# Mutating an antibody Fv against a YorD domain

The surface this antibody fragment covers is mostly loop, bordered by short pieces of strand and helix. It mixes aromatic rings, charged side chains and exposed backbone, and it belongs to a YorD domain-containing protein from the Bacillus bacteriophage SP-beta.

Target sequence: MKWIYKYDGKFNYLPGEEIEIEEEADIPKGYTDVRPQDGLYNGKYNEEKRAWYESATQAYIDSLQPKPLPPSEIDLLKHQNADLLQQLAESEKRVEEQSKTISELIMLLNEKEVI

Starting Fv: VH: QVQLQQSDAELVKPGASVKISCKASGYTYTDPYMHWVKQKPEQGLEWIGYIRLSNGNTKYNEKFKGKATLTADKSSSTAYMQLNSLTSEDSAVYFCKMSSPGYWGQGTTLTVSS VL: DIVMTQSQKFMSTSLGNRVSVTCKASQNVDNILAWFQQKPGQSPKTLIYSATMRHSGVPDRFTGSGSGTDFTLTINNVQSEDLAEYFCQQSDNDPQTFGGGTKLEIK

Predicted starting complex, target first:
Amino acid sequence: MKWIYKYDGKFNYLPGEEIEIEEEADIPKGYTDVRPQDGLYNGKYNEEKRAWYESATQAYIDSLQPKPLPPSEIDLLKHQNADLLQQLAESEKRVEEQSKTISELIMLLNEKEVI
Amino acid sequence: QVQLQQSDAELVKPGASVKISCKASGYTYTDPYMHWVKQKPEQGLEWIGYIRLSNGNTKYNEKFKGKATLTADKSSSTAYMQLNSLTSEDSAVYFCKMSSPGYWGQGTTLTVSS
Amino acid sequence: DIVMTQSQKFMSTSLGNRVSVTCKASQNVDNILAWFQQKPGQSPKTLIYSATMRHSGVPDRFTGSGSGTDFTLTINNVQSEDLAEYFCQQSDNDPQTFGGGTKLEIK
Repeated sequence: MKWIYKYDGKFNYLPGEEIEIEEEADIPKGYTDVRPQDGLYNGKYNEEKRAWYESATQAYIDSLQPKPLPPSEIDLLKHQNADLLQQLAESEKRVEEQSKTISELIMLLNEKEVI
Repeated sequence: QVQLQQSDAELVKPGASVKISCKASGYTYTDPYMHWVKQKPEQGLEWIGYIRLSNGNTKYNEKFKGKATLTADKSSSTAYMQLNSLTSEDSAVYFCKMSSPGYWGQGTTLTVSS
Repeated sequence: DIVMTQSQKFMSTSLGNRVSVTCKASQNVDNILAWFQQKPGQSPKTLIYSATMRHSGVPDRFTGSGSGTDFTLTINNVQSEDLAEYFCQQSDNDPQTFGGGTKLEIK
């Protein structure tokens, strides 16, 4: 048993119209055994290539950008804390490197008995 | 604005079963597949399978056949994944992901304690 | 199963730079490849689908290229919010498989 996927006379994908047929059965006109890939906004089928492609423009896709839900105050604080902790870790690493360099210079100066 | 809301974290004993939910809301009309993905700390992502919300059509990664069972309630736009015979190897974060548009749920942490 | 390889586990860059994350499939997956971003403590977010198409709301400084077996995600003008792990995924053949991830550090 295999699933086959329907498209209309303009080759637009018709979601929800899949049917299951025997593996060796002939595929009816207007169907394909190629599953549309994930992510397509307006899928179209190319019969020669046996492939689905995106027919929506990037401008159309970008116009569908959902308005962000306002994050809860706690969610916002969690993100801010994570960012600050990352920045602090990098700063501490930098300070540690600088301190190590200073310690090496102090040891060198002590060995030379700098006046 | 598309949202996938997953059920809360679970702490369960070995041998038990758990059912994780994923409710879809705020999406444009499509007939999506809902994918399920497993992530263990510091490990890669593993695809478990998918279910089509409208008709219950499923496909599984062979690795998860017998472990995972995918179901859906189309009236509530909710997908479910049941995990059976739990062991410590099942401790992970589990995500649902919509096929189109490709939005992800927030994840459900499953901890199987000895 | 198709193995997705991200050869660079860790990358470091500076704000404003251009960085490229690579992904190699063990066999041809045509253009059925997606890129995801996962920030620390968060779920993944879809950036690119069909190898080159940006998901809704993704800044145009993210671009995808490649087909067949070799794919690249390019981030232009790297911003501090780009600190994340980046994964590729093929969905051309089941089981669908992910790359091992590339962690991007902003110094």

All structures here are computer models, and the binding outcomes are predictions drawn from them, not measurements. Numbering runs sequentially along each chain. Binder residues are marked VH or VL, and other numbered residues belong to the target. Each design is built on and compared with the reference, the best design so far.

## VL tyrosine 49 to histidine

VL Tyr49, a framework residue, rests against the target's Gly39 and Tyr41 and hydrogen bonds to Glu54. The histidine variant shows poorer predicted binding, so the starting Fv remains the reference.

The model cannot place this variant reliably. A smaller ring may be unable to cover the loop and reach Glu54 at once.

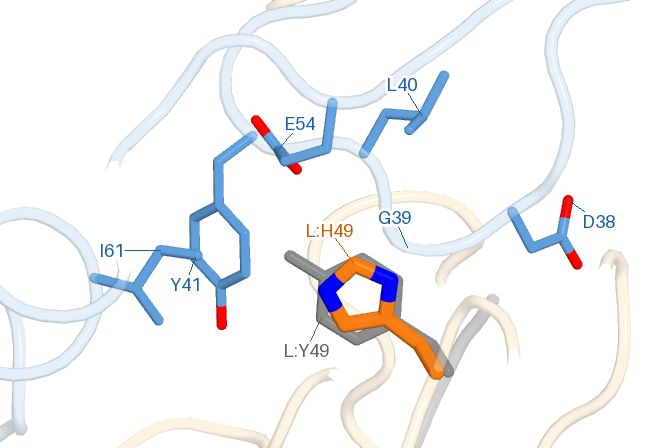
VL tyrosine 49 to histidine, overlaid on the reference pose near Gly39, Tyr41 and Glu54, with the old side chain gray, the new one orange and target residues blue. Only one of the repeated predictions is pictured each time, with dashes for its possible hydrogen bonds; the text follows the consensus of the predictions, so the two can differ.

## VH tyrosine 50 to phenylalanine

VH Tyr50, in CDR-H2, lies against the target's Arg35. Let's talk about removing its hydroxyl: the mutation is predicted to help binding, and this design becomes the reference.

The ring still meets Arg35, and the hydroxyl had no hydrogen bond with the target to lose. Burying an unpartnered polar group is costly, which may explain the gain. Elsewhere, VH Arg52 picks up Gly16 and VL Met53 picks up Glu54, while VH Asp31 loses a hydrogen bond to the Gly16 backbone.

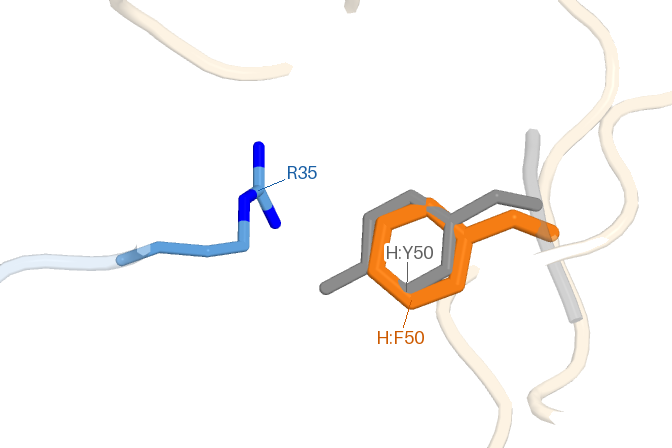
VH tyrosine 50 to phenylalanine beside the target's Arg35.

## VH aspartate 31 to asparagine

VH Asp31, in CDR-H1, touches the target's Pro15. The predicted effect of asparagine is affinity-enhancing, and the mutation is carried forward.

VH Asn31 keeps that contact and adds a hydrogen bond to the Pro15 backbone. An amide can donate to a backbone carbonyl where a charged aspartate cannot, a plausible source of the improvement. Meanwhile, VH Tyr33 loses its hydrogen bond to Glu18.

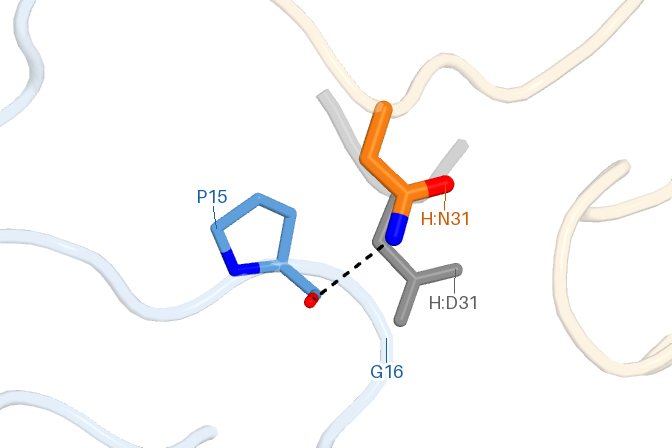
VH aspartate 31 to asparagine beside the target's Pro15 and Gly16.

## VH tyrosine 33 to phenylalanine

VH Tyr33, also in CDR-H1, now leans on the target's Trp3. Here's what phenylalanine does in the model: it raises affinity, giving us a new reference.

The Trp3 contact survives, though VH His35 no longer presses against Asp38. With the bond to Glu18 already gone, the hydroxyl was probably dispensable, and a nonpolar ring may suit this aromatic neighborhood better.

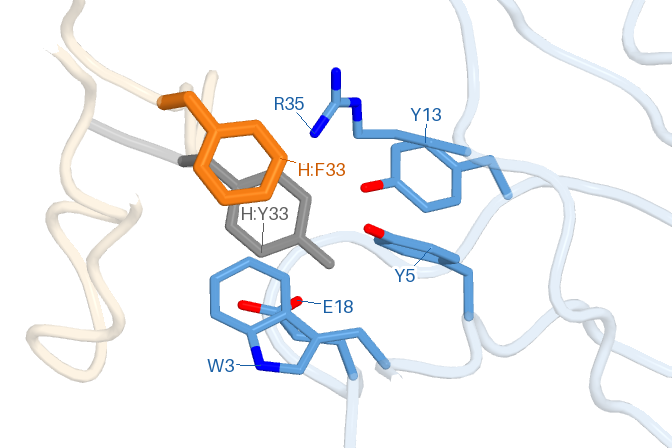
VH tyrosine 33 to phenylalanine among the target's Trp3, Tyr5, Glu18 and Arg35.

## VL methionine 53 to phenylalanine and VL serine 91 to glycine

VL Met53, in CDR-L2, contacts the target's Glu54, while VL Ser91, in CDR-L3, only grazes Arg35 and Asp38. Given both mutations, the binder is predicted to bind better, and the pair joins the reference.

VL Phe53 stays against Glu54, and VL Gly91 has no lasting target contact. VH Phe33 trades Trp3 for Arg35, VH His35 regains its packing with Asp38, and VH Asn57 hydrogen bonds to Trp3. A broader ring or the room left by glycine could let the interface settle, but neither mutation can be credited alone.

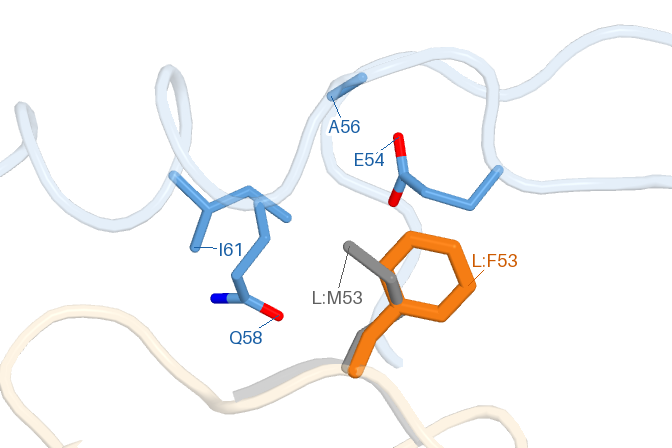
VL methionine 53 to phenylalanine near the target's Glu54 and Gln58, with the old binder overlaid on the new pose.

## VL aspartate 94 to lysine

VL Asp94, in CDR-L3, forms a salt bridge with the target's Arg35. Here is the call for lysine: predicted binding is sharply down, and the mutation is dropped.

No dependable pose emerges. The likely cause is that an attractive charge pair gives way to two positive groups.

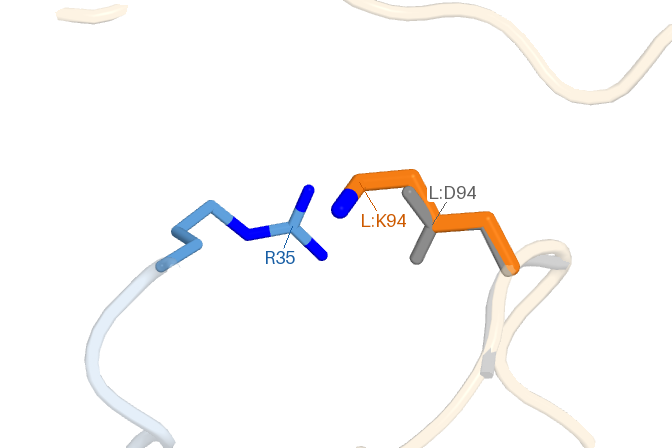
VL aspartate 94 to lysine, overlaid on the reference pose beside the target's Arg35.

## VH phenylalanine 33 to histidine

VH Phe33 sits against the target's Tyr5 and Arg35. The histidine variant shows much poorer predicted binding and is set aside.

VH His33 merely brushes Arg35 and Asp38, and both VH Asn31 and VH Arg52 lose hold of Pro15. Across tyrosine, phenylalanine and histidine, this position seems to prefer a full-sized ring with little polarity.

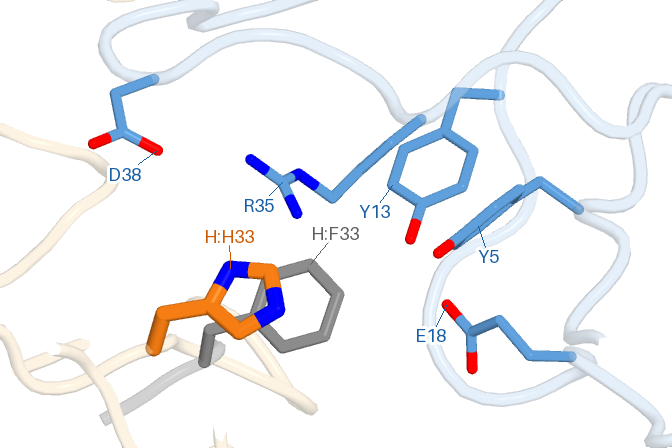
VH phenylalanine 33 to histidine near the target's Tyr5, Arg35 and Asp38.

## VH arginine 52 to glycine

VH Arg52, in CDR-H2, hydrogen bonds to the target's Tyr13, lies along Pro15 and Gly16, and forms a salt bridge with Glu18. Consider glycine here: it is predicted to hurt binding badly, so the arginine stays.

The modeled placement becomes uncertain. Glycine has no side chain to supply the charge, hydrogen bond or packing, so this target loop presumably loses its main anchor.

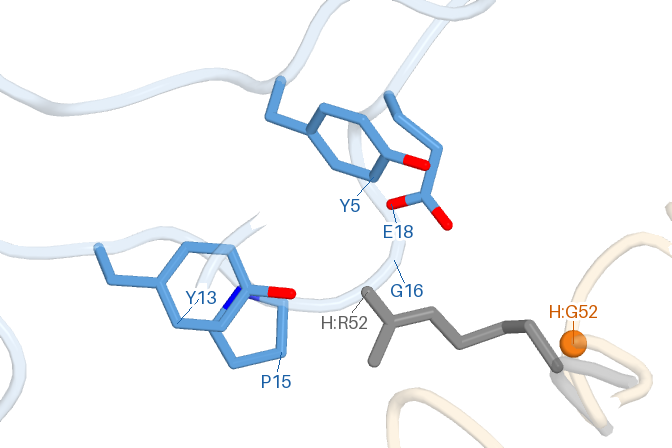
VH arginine 52 to glycine, overlaid on the reference pose near the target's Tyr13, Pro15, Gly16 and Glu18.

## VL aspartate 94 to serine

This mutation puts a small, neutral side chain in place of VL Asp94, the salt-bridge partner of the target's Arg35. The prediction for serine is strongly affinity-reducing, and the reference stands.

Again the model finds no convincing pose. Serine brings no repulsion, so losing the negative charge appears damaging in itself.

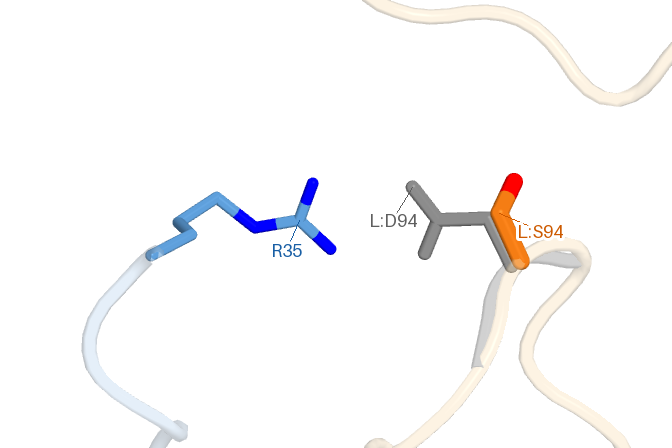
VL aspartate 94 to serine, overlaid on the reference pose beside the target's Arg35.

## VL histidine 55 to serine

VL His55, in CDR-L2, makes only glancing contact with the target's Tyr41 and Ile61. Here's what serine does: it leaves predicted affinity about the same, and the reference keeps histidine.

Serine skims the same two residues, suggesting that neither side chain contributes much.

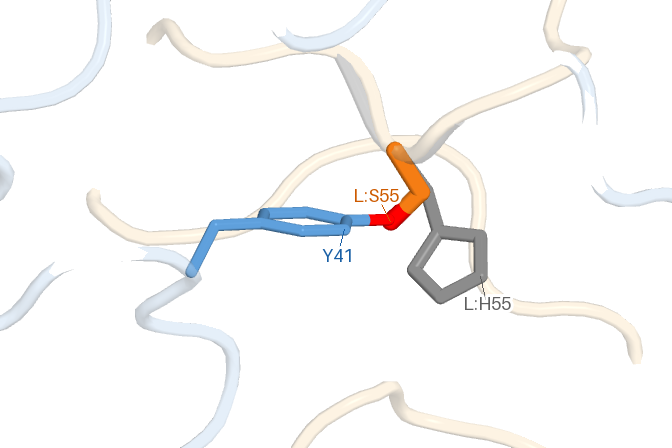
VL histidine 55 to serine near the target's Tyr41, with the old binder overlaid on the new pose.

## VH tyrosine 103 to phenylalanine and VL aspartate 94 to glutamate

VH Tyr103, in CDR-H3, just reaches the target's Pro66, and VL Asp94 pairs with Arg35. With both mutations, the binder is expected to bind worse, so neither is kept.

VL Glu94 preserves the salt bridge, while VH Phe103 has no consistent target contact. VH Phe33 shifts from Arg35 to Trp3, and VH Asn57 loses hydrogen bonds to Trp3 and Tyr5. The longer acid may disturb the fit around Arg35, though the VH mutation could also be responsible.

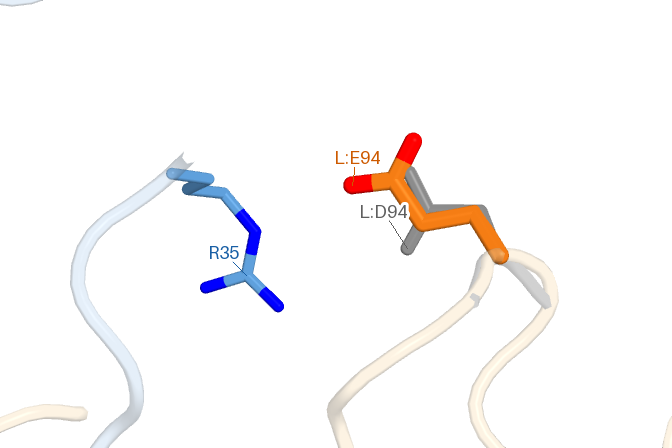
VL aspartate 94 to glutamate beside the target's Arg35, with the old binder overlaid on the new pose.

## VL tyrosine 49 to arginine

In the current reference, VL Tyr49 contacts the target's Gly39, Tyr41 and Glu54, hydrogen bonding to Glu54 and the Gly39 backbone. The call for arginine: predicted binding is far down, and tyrosine is retained.

VL Arg49 keeps the Gly39 interactions and hydrogen bonds to Tyr41, but it does not engage Glu54 despite their opposite charges. VH Ser100 loses its bond to Gly39, and VL Arg54 its salt bridge with Asp62. A flexible chain apparently cannot reproduce the fit of the rigid ring.

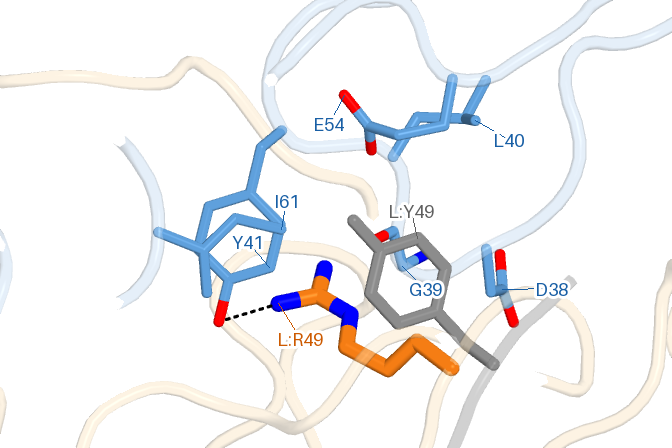
VL tyrosine 49 to arginine among the target's Gly39, Tyr41 and Glu54.

## VL tyrosine 49 to leucine and VL aspartate 94 to glutamate

VL Tyr49 spans the target's Gly39, Tyr41 and Glu54, and VL Asp94 holds Arg35. The double variant shows far poorer predicted binding and is discarded.

Its pose is too uncertain to read. Leucine lacks tyrosine's flat face and hydroxyl, which could matter, but glutamate also appeared in an earlier unfavorable pair, and their shares cannot be separated.

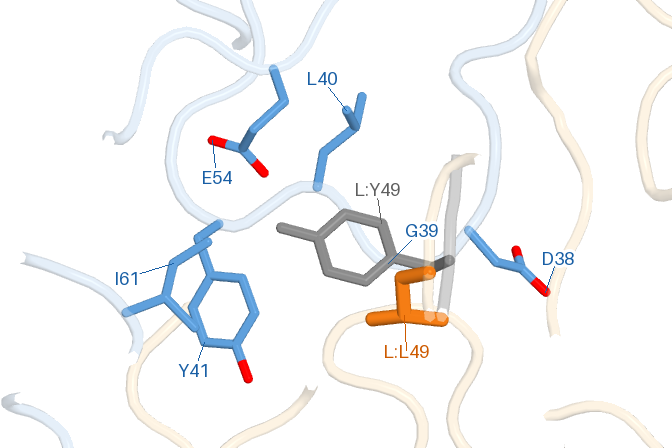
VL tyrosine 49 to leucine, overlaid on the reference pose near the target's Gly39, Tyr41 and Glu54.

## VH arginine 52 to histidine and VH tyrosine 103 to methionine

VH Arg52 engages the target's Tyr13, Pro15, Gly16 and Glu18, whereas VH Tyr103 hardly meets Pro66. Let's take the two together: they are predicted to hurt binding severely, leaving the reference unchanged.

VH His52 touches and hydrogen bonds to Glu18 alone, with no salt bridge, and VH Met103 makes no stable contact. VH Asn31 swaps Pro15 for the Gln37 backbone. Given the glycine result, losing arginine is the likelier cause, although this design does not isolate it.

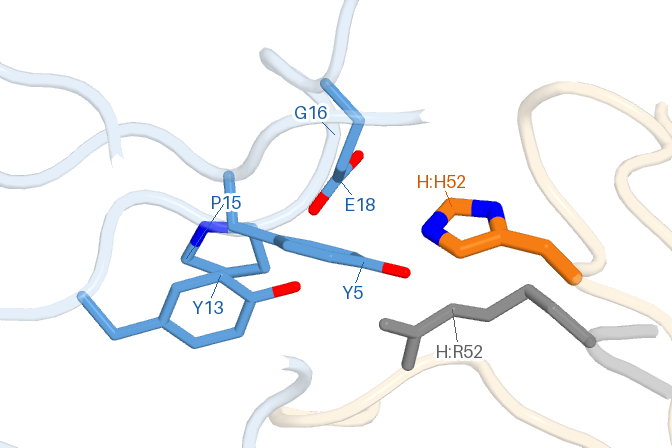
VH arginine 52 to histidine near the target's Tyr13, Pro15, Gly16 and Glu18.

## VL serine 56 to threonine

VL Ser56, in CDR-L2, touches the target's Tyr41 and Leu64. Its backbone hydrogen bonds to Tyr41, and it also bonds to the Ile61 and Leu64 backbones. Threonine is predicted to be roughly affinity-neutral, so serine remains.

VL Thr56 keeps the bonds to Tyr41 and Ile61, exchanges Leu64 for Gln65, and nestles against Ile61. Either small hydroxyl side chain seems able to serve here.

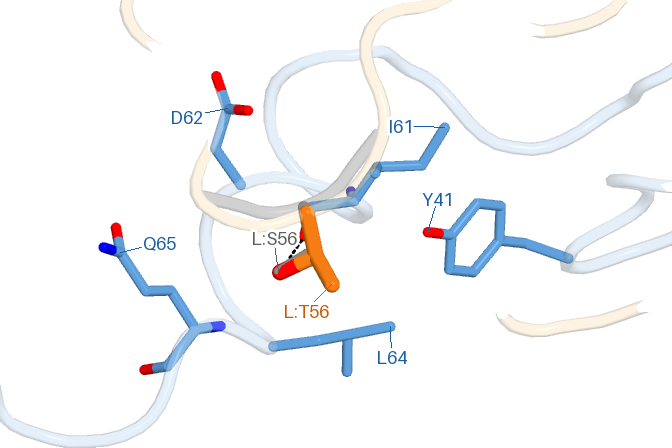
VL serine 56 to threonine near the target's Tyr41, Ile61, Leu64 and Gln65, with the old binder overlaid on the new pose.

## VH tyrosine 27 to lysine and VL tyrosine 49 to aspartate

VH Tyr27, in CDR-H1, has no regular target contact, while VL Tyr49 meets Gly39, Tyr41 and Glu54. Here's what the pair does: it greatly lowers predicted affinity, and it is not adopted.

The binder shifts on the target. VH Lys27 stays out of contact, and VL Asp49 retains only a touch on Gly39. A short acid near Glu54 is a plausible culprit, but the lysine could also unsettle its own loop.

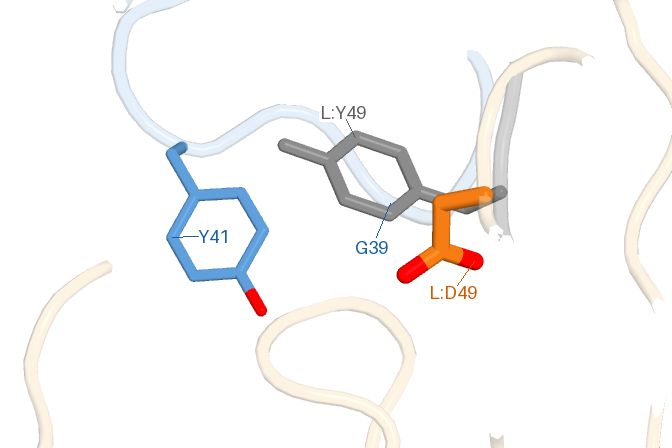
VL tyrosine 49 to aspartate near the target's Gly39 and Tyr41, with the old binder overlaid on the new pose.

## The resulting design and what this target wants

The best design carries VH Asn31, VH Phe33, VH Phe50, VL Phe53 and VL Gly91. It is predicted to bind far better than the starting Fv, with moderate confidence in the modeled interface.

Final Fv: VH: QVQLQQSDAELVKPGASVKISCKASGYTYTNPFMHWVKQKPEQGLEWIGFIRLSNGNTKYNEKFKGKATLTADKSSSTAYMQLNSLTSEDSAVYFCKMSSPGYWGQGTTLTVSS VL: DIVMTQSQKFMSTSLGNRVSVTCKASQNVDNILAWFQQKPGQSPKTLIYSATFRHSGVPDRFTGSGSGTDFTLTINNVQSEDLAEYFCQQGDNDPQTFGGGTKLEIK

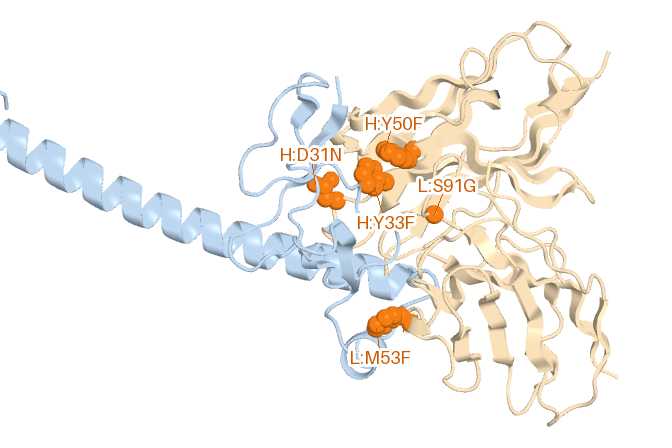
The final complex, with the target pale blue, the binder pale orange and side chains that differ from the start shown as orange spheres.

Along the target loop from Tyr13 to Glu18, the predictions favor a long, positive arginine at VH 52 and a neutral hydrogen bond donor at VH 31. Around Arg35, they favor nonpolar aromatic rings at VH 33 and VH 50, with aspartate at VL 94 supplying the opposite charge.

Across Gly39, Tyr41 and Glu54, they favor tyrosine at VL 49, whose ring and hydroxyl no tested replacement matches. VL Phe53 and VL Gly91 are supported only as a pair. VH His35, VH Lys97, VH Ser99 and VH Ser100 hold the Asp38 to Leu40 loop in the model, but they are untested. VL 55 tolerates serine, and VL 56 takes serine or threonine.

The predictions argue against shortening VH Arg52, putting histidine at VH 33, removing or reversing the charge at VL 94, and replacing VL Tyr49. Even glutamate at VL 94 deserves caution, since both designs containing it are predicted to bind worse.